A phenylalanine side chain stands out from a strand of the target, an AA1-like domain-containing protein from Penicillium, on a surface otherwise rich in aspartate and glutamate. Facing it is a helical minibinder of 93 residues, loaded with arginine. All structures and binding changes described here are computed predictions, not laboratory observations.

Target sequence: MKFSLPFCLALVTYITPALADGVAADVNIRYVDGEDEQISIFSDTGCYDTVNPTTSVRSIDVSQVDDRPKCIFYTDPGCKGDDWTIEVPKNSETGTKTQRFSRSFIVASLECFKAE

Starting binder: QERRRRRRRRLIRNFLLNLLATVARRYGIRDPAVIRRMKRAIREITEANLSEEEKLEQFVKYILRLNPDDAPEIRRRLYRRYRRYQRFLRRAQ

Predicted starting complex, target first:
């Protein structure tokens, strides 16, 4: 009986596909001019350069898709420069964390991870 | 000049990946093998000697083959997102 083969195959399948292909977060960047940039980012995308790195940001929403996300936002492309982190808290009722900015702030890149 | 070309290529790649994630969620594309094939297709499209509009159209055609029943809605949604992308890109010049 090849019982151990099916067990090992199931374990590999369970771990590998779920981690490799999930959407880490939905991110909505709202600019001071009323436009927004809506980003759905895969967990394996790495650093994501925004299209609009020069318009000041009014607010950012980070929303959970599969796993609870943590996203780091950067002032320079390539995930460089000053940064700010937005993490959806454990036990969030909405699965969304909104950060508002009272002073001029730009976002040129971001990356998102599974929190914890 | 070469840095500007490299940046534009990164931006269109990021844009197409964003579209894939959106479509996958909205239209129930969950098979990891399909997603990996789509990511490879995006890399190939991005590296091709095509205009950005041609790159979008190649990606759109690929998506529509996977979702024939929703094709008109998908095309409208993806091109709307592309026009927003173009607007932002022009402002960044």
């Amino acid at each position: 009986m090849k019982f151990s083969l099916p067990f090992c195959l199931a374990l590999v399948t369970y771990i590998t596909p779920a981690l490799a292909d999930g959407v880490a977060a939905d991110v909505n960047i709202r600019y001071v001019d009323g436009e927004d940039e809506q980003i759905s980012i895969f967990s394996d995308t790495g650093c994501y350069d925004t299209v609009n790195p020069t318009t000041s940001v009014r607010s950012i929403d980070v929303s959970q898709v599969d796993d609870r996300p943590k996203c780091i936002f950067y002032t320079d492309p390539g995930c460089k420069g000053d940064d700010w982190t937005i993490e959806v808290p454990k036990n969030s009722e909405t699965g969304t964390k909104t950060q508002r900015f009272s002073r001029s702030f730009i976002v040129a890149s971001l990356e998102c991870f599974k929190a914890e | 000049q070469e840095r500007r070309r490299r940046r534009r290529r990164r931006l269109i790649r990021n844009f197409l990946l964003n579209l894939l994630a959106t479509v996958a969620r909205r239209y129930g594309i969950r098979d990891p093998a399909v997603i990996r094939r789509m990511k490879r297709a995006i890399r190939e499209i991005t590296e091709a000697n095509l205009s950005e509009e041609e790159k979008l159209e190649q990606f759109v055609k690929y998506i529509l083959r996977l979702n024939p029943d929703d094709a008109p809605e998908i095309r409208r949604r993806l091109y709307r997102r592309y026009r927003r992308y173009q607007r932002f890109l022009r402002r960044a010049q």

Each step mutates the best binder so far, called the parent, and is judged against it.

What does Lys39Glu do? In the binder's second helix, Lys39 lies against the target's Phe42 and forms a salt bridge with Asp44. The mutation is predicted to destabilize the complex severely, and no reliable binding mode emerges. A carboxylate beside Asp44 probably turns attraction into repulsion.

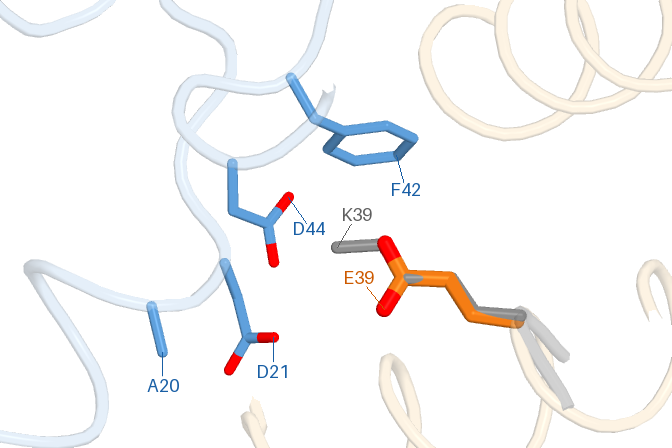
Lys39Glu laid onto the parent's pose near Phe42 and Asp44, with the old side chain gray, the new one orange and target residues blue. Here and below, any dashes link polar atoms that lie close in one sampled model; a bond that most other predictions lack is treated as absent in the text.

How does Leu11Tyr fare? Leu11, in the binder's first helix, only grazes the target's loop at Asp49, Thr50 and Val51. Predicted affinity falls, and the variant's placement is uncertain. There may be too little room beside this loop for a rigid ring.

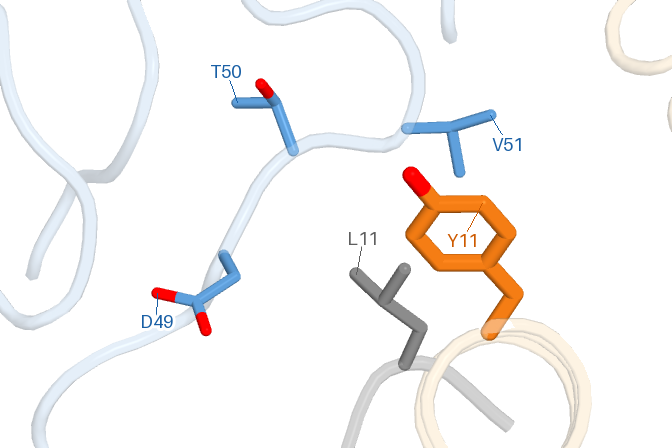
Leu11Tyr beside the target's Asp49, Thr50 and Val51.

What happens when Leu17Tyr, Ile35His and Phe88Tyr come together? The binder's Leu17 brushes the target's Phe42, and Ile35 rests against it. Phe88, in the fourth helix, spreads over the target's Tyr31, Glu35, Asp36, Glu37, Val51 and Asn52. The variant comes out far behind in the prediction, with no dependable docking. Each mutation adds polarity to a hydrophobic side chain, but none can be blamed individually.

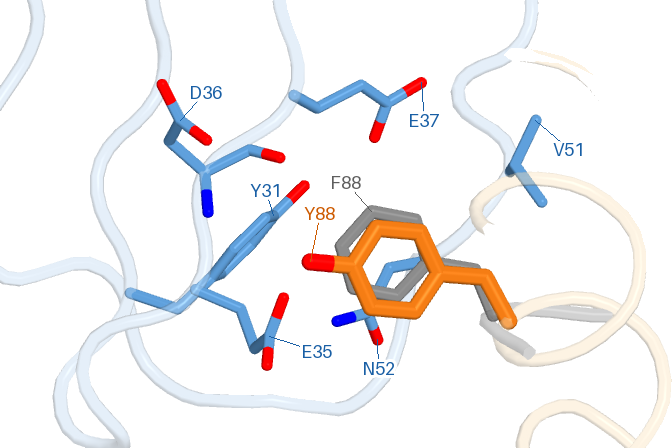
Phe88Tyr laid onto the parent's pose among the target's Tyr31, Glu35, Asp36, Glu37, Val51 and Asn52.

What about Leu20Lys, Ala21Gly and Arg91Thr? Leu20 and Ala21 of the first helix meet the target's Phe42, with Ala21 also touching Ser40, while Arg91 pairs with the target's Asp33. The set is predicted to be strongly deleterious, leaving the complex poorly defined. A charge beside the ring, a helix-weakening glycine and a missing salt bridge could each contribute.

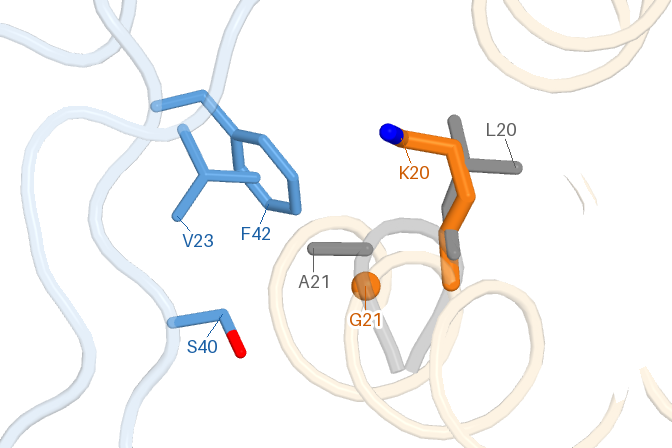
Leu20Lys and Ala21Gly near the target's Val23, Ser40 and Phe42.

What follows from Asn14Phe? In the first helix, Asn14 touches the target's Tyr48 and hydrogen-bonds to the backbone of Asp49. This variant is predicted to bind better and becomes the parent. The ring gives up the hydrogen bond but covers the target's Thr45, Tyr48 and Asp49, so broader packing probably repays the loss.

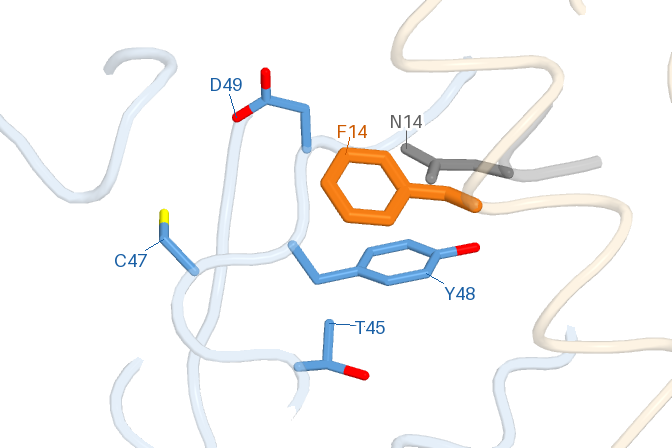
Asn14Phe with the target's Thr45, Cys47, Tyr48 and Asp49.

How do Asn18Leu, Arg84Gln and Phe88Leu act together? The binder's Asn18 lies against the target's Ile39 and Tyr48, hydrogen-bonding to Tyr48 and the Ser40 backbone. Arg84 holds the target's Asp36 by a salt bridge and a backbone hydrogen bond, and Phe88 covers the patch around Glu37 and Val51. Predicted affinity falls steeply, and no convincing arrangement is found. Leucine cannot make the side-chain hydrogen bonds of Asn18, nor glutamine a salt bridge, but the causes remain entangled.

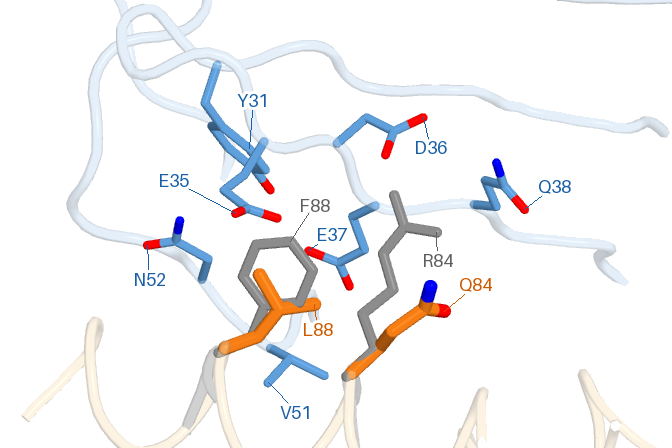
Phe88Leu and Arg84Gln laid onto the parent's pose near the target's Asp36, Glu37 and Val51.

What is the effect of Arg25Lys? Arg25, in the first helix, forms a salt bridge with the target's Asp26 and a hydrogen bond to Ser40. The mutation comes out behind in the prediction. Lysine keeps the Asp26 pairing but misses Ser40, perhaps because its single amine offers less than arginine's broad guanidinium group.

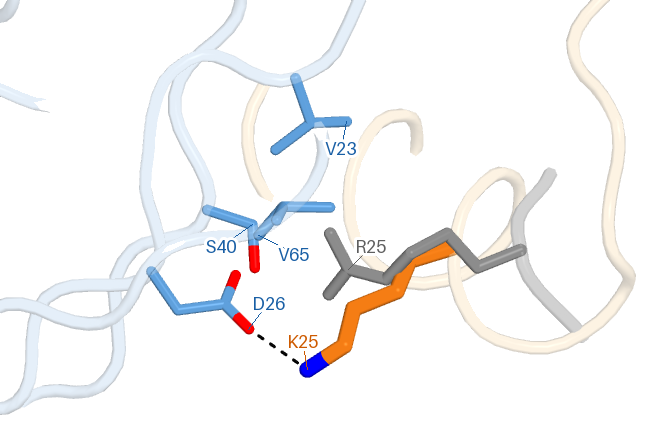
Arg25Lys among the target's Val23, Asp26, Ser40 and Val65.

What does Arg84Tyr bring? Arg84 reaches from the fourth helix to both the side chain and backbone of the target's Asp36. The variant is predicted to bind worse. Tyrosine finds no lasting partner, and the binder moves, bringing its Thr22 to the target's Ser40 and its Arg30 to Asp66. These new links apparently fail to replace the charge pair at Asp36.

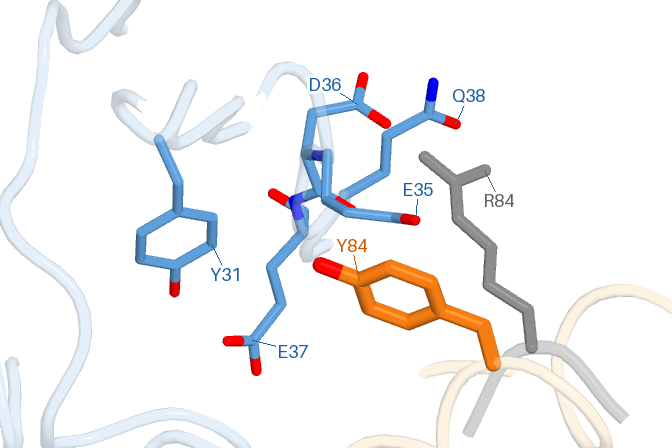
Arg84Tyr near the target's Glu35, Asp36, Glu37 and Gln38.

How does the complex respond to Arg91Phe? Near the binder's C-terminus, Arg91 forms salt bridges with the target's Asp33 and Glu35. The mutation is predicted to be strongly deleterious. Phenylalanine merely skims the target's Thr54, and the binder's Leu89 loses touch with Val51. An uncharged ring seems a poor partner for these carboxylates.

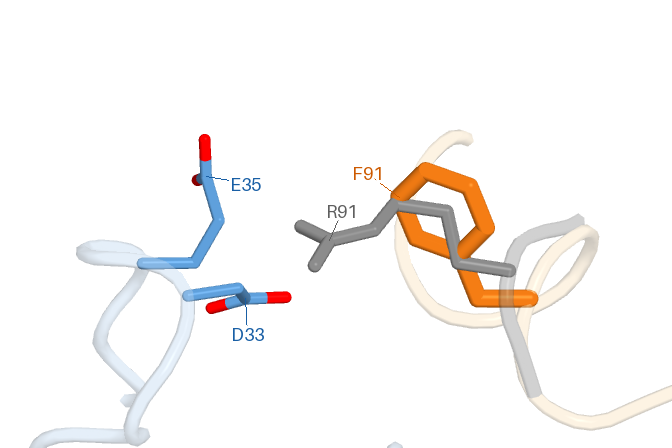
Arg91Phe beside the target's Asp33 and Glu35.

What comes of Arg30Ser? Arg30 sits in a binder loop and has no persistent contact with the target. Predicted affinity falls. Serine has no such contact either, so direct interactions do not explain the result, though less positive charge near an acidic target might matter.

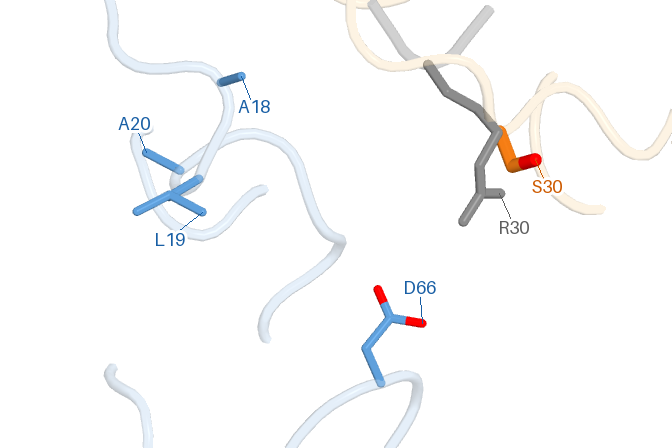
Arg30Ser with the target's Ala18, Leu19, Ala20 and Asp66.

Where does Lys39Tyr lead? The binder's Lys39 offers its hydrocarbon stem to the target's Phe42 and its amine to Asp44. The variant lands far behind in the prediction, without a trustworthy pose. Tyrosine could in principle meet the ring, but it is bulkier and cannot supply the salt bridge.

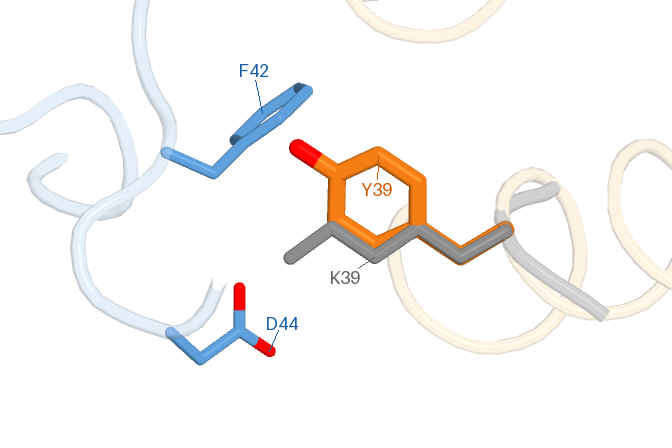
Lys39Tyr laid onto the parent's pose beside the target's Phe42 and Asp44.

What does Arg84Lys do? The binder's Arg84 lies along the target's Asp36, bonding to its carboxylate and backbone. The mutation is predicted to stabilize the complex and joins Asn14Phe in the parent. Lysine retains both the salt bridge and the backbone hydrogen bond. Its slimmer tip may fit more easily, although the contacts show no clear source for the gain.

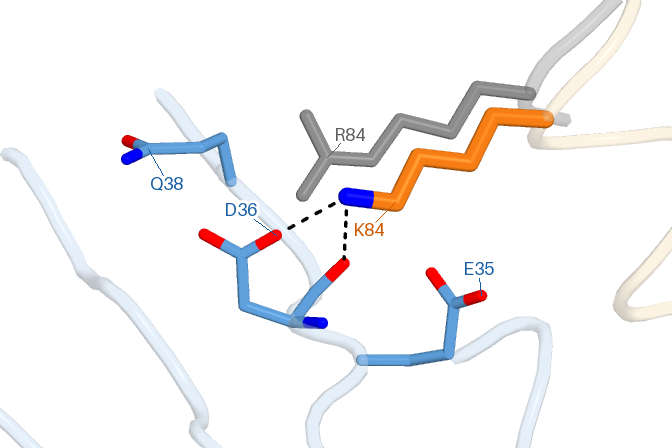
Arg84Lys near the target's Glu35, Asp36 and Gln38.

How do Pro32Trp, Ile35Val and Lys84Asn fare as a group? In the second helix, Pro32 lightly touches the target's Asp21 and Ile35 leans on Phe42, while Lys84 pairs with the target's Asp36. The variant is predicted to bind much worse and cannot be placed with confidence. Added bulk, reduced cover for Phe42 and lost charge are all plausible causes.

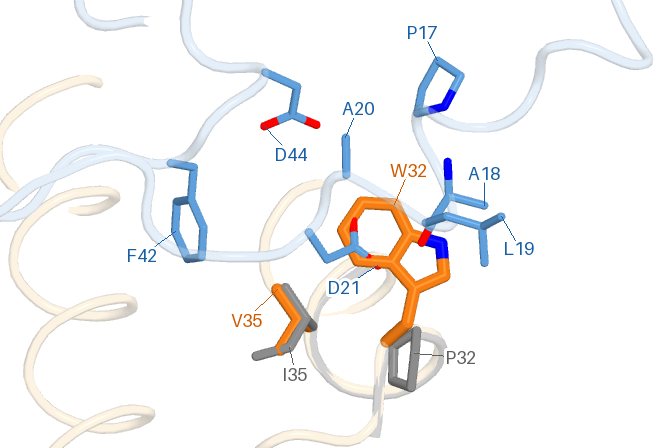
Pro32Trp and Ile35Val laid onto the parent's pose near the target's Ala20, Asp21, Phe42 and Asp44.

What does Arg25Lys do now that the parent carries Lys84? Here the binder's Arg25 contacts the target through its salt bridge to Asp26. Predicted affinity again falls. Lysine keeps that bridge and touches the target's Val23 and Val65. Elsewhere, the binder's Arg30, Pro32 and Arg91 gain contacts with Asp66, Ala20 and Glu35, respectively, while its Arg36 loses a salt bridge to Asp21. This parent has no Ser40 bond from Arg25 to lose, so that bond cannot be the whole explanation for preferring arginine.

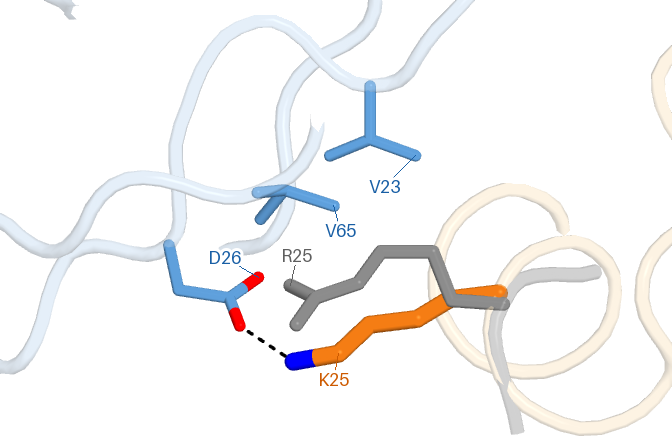
Arg25Lys with the target's Val23, Asp26 and Val65, the parent laid onto the new pose.

What changes with Phe88Met? The binder's Phe88 spans the target's Tyr31, Glu35, Asp36, Glu37, Val51 and Asn52. Methionine comes out ahead in the prediction and is carried forward. It touches only Asp36, Glu37 and Val51, but the binder's Arg7 now hydrogen-bonds to the target's backbone at Thr50 and Val51, and Leu11 settles against Val51. A less bulky side chain may let the first helix sit closer.

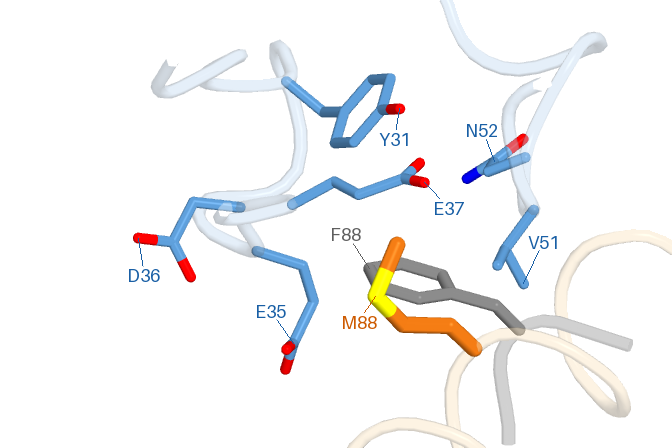
Phe88Met among the target's Tyr31, Glu35, Asp36, Glu37, Val51 and Asn52.

What is the effect of Lys39Arg? The binder's Lys39 still links the target's Phe42 and Asp44. The mutation is predicted to destabilize the complex greatly, and no well-defined pose results. Arginine preserves the charge, so this position probably depends on lysine's size and shape as well.

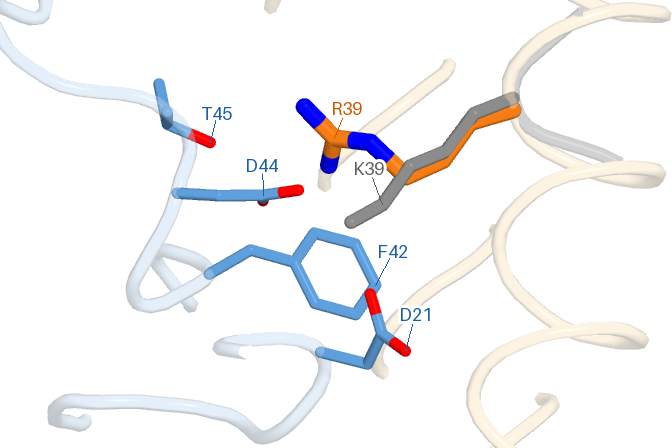
Lys39Arg laid onto the parent's pose near the target's Asp21, Phe42, Asp44 and Thr45.

How does Leu89Phe compare? Leu89, in the fourth helix, rests against the target's Val51. The mutation is predicted to be about neutral and is not kept. Phenylalanine holds the same contact, while the binder's Met88 gains the target's Asn52 and its Leu11 loses Val51. These changes seem to cancel.

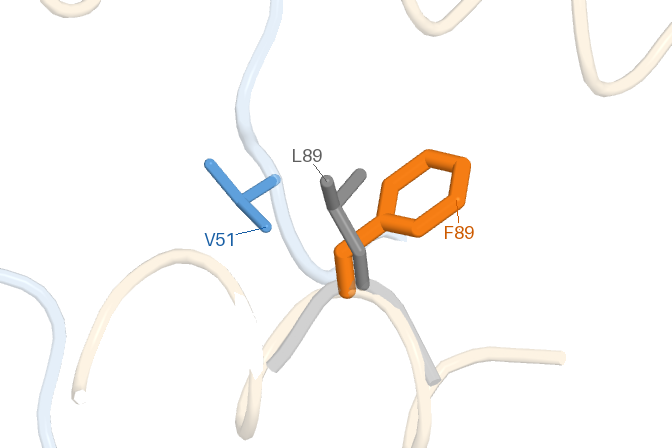
Leu89Phe beside the target's Val51, the parent laid onto the new pose.

What about Arg87His? Arg87, also in the fourth helix, forms a salt bridge with the target's Glu35. Predicted affinity is essentially unchanged, and the parent stands. Histidine hydrogen-bonds to Glu35, while the binder's Met88 slips away from the target's Val51. A polar partner appears to be enough at this position.

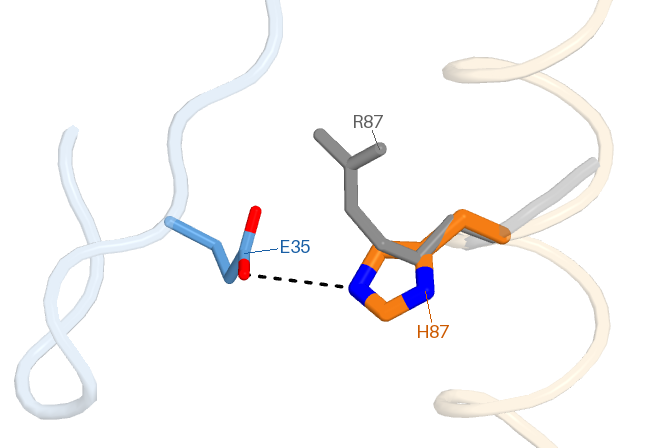
Arg87His beside the target's Glu35.

What do Phe14Asn, Met88Leu and Arg91Lys do together? The binder's Phe14 covers the target's Thr45, Tyr48 and Asp49, Met88 touches Asp36, Glu37 and Val51, and Arg91 pairs with Asp33 while lying against Glu35. The combination is predicted to be beneficial, and all three are kept. Asn14 regains its hydrogen bond to the Asp49 backbone, Leu88 meets Glu37 and Val51, and Lys91 preserves the arginine's contacts. No single mutation can take the credit, and asparagine need not be the better residue at 14 by itself. Leu88 also appeared in an earlier group predicted to bind much worse, which shows how little a group says about each member.

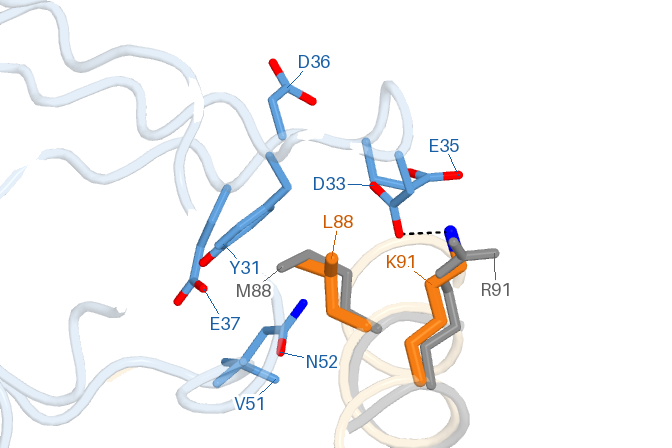
Met88Leu and Arg91Lys near the target's Asp33, Glu35, Glu37 and Val51.

This is the best design overall, predicted to bind far better than the start and with a confidently modelled interface. Its net changes are Arg84Lys, Phe88Leu and Arg91Lys, all in the fourth helix.

Final binder: QERRRRRRRRLIRNFLLNLLATVARRYGIRDPAVIRRMKRAIREITEANLSEEEKLEQFVKYILRLNPDDAPEIRRRLYRRYRKYQRLLRKAQ

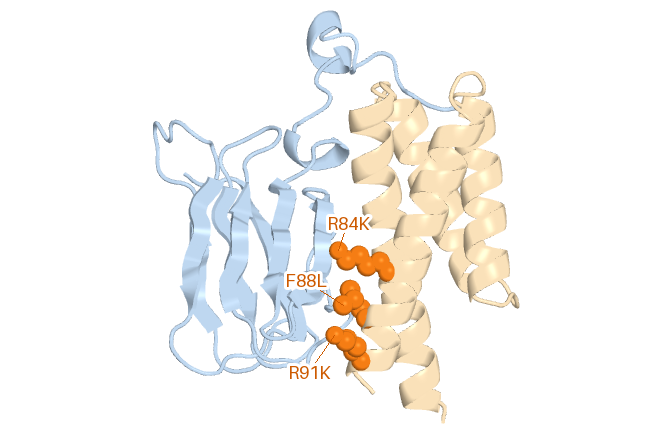
The whole final complex, with the target pale blue, the binder pale orange and side chains that differ from the start as orange spheres.

The predictions favor a binder that surrounds the target's Phe42 with nonpolar groups, here Leu20, Ala21 and Ile35, although these were changed only in combinations. Beside them, position 39 wants lysine to reach the target's Asp44, with glutamate, tyrosine and even arginine strongly disfavored. The binder's Asn18, also never changed alone, hydrogen-bonds to the target's strand backbone, and position 14 accepts asparagine or phenylalanine against Tyr48.

The target's acids call for positive partners chosen site by site: arginine at 25 for Asp26, lysine at 84 for Asp36, and lysine or arginine at 91 for Asp33. Position 87 tolerates histidine opposite Glu35. Near the target's Val51, the predictions favor methionine or leucine at 88 and accept leucine or phenylalanine at 89. They argue against tyrosine at 11 or 84, phenylalanine at 91 and serine in place of Arg30, and against treating lysine and arginine as interchangeable.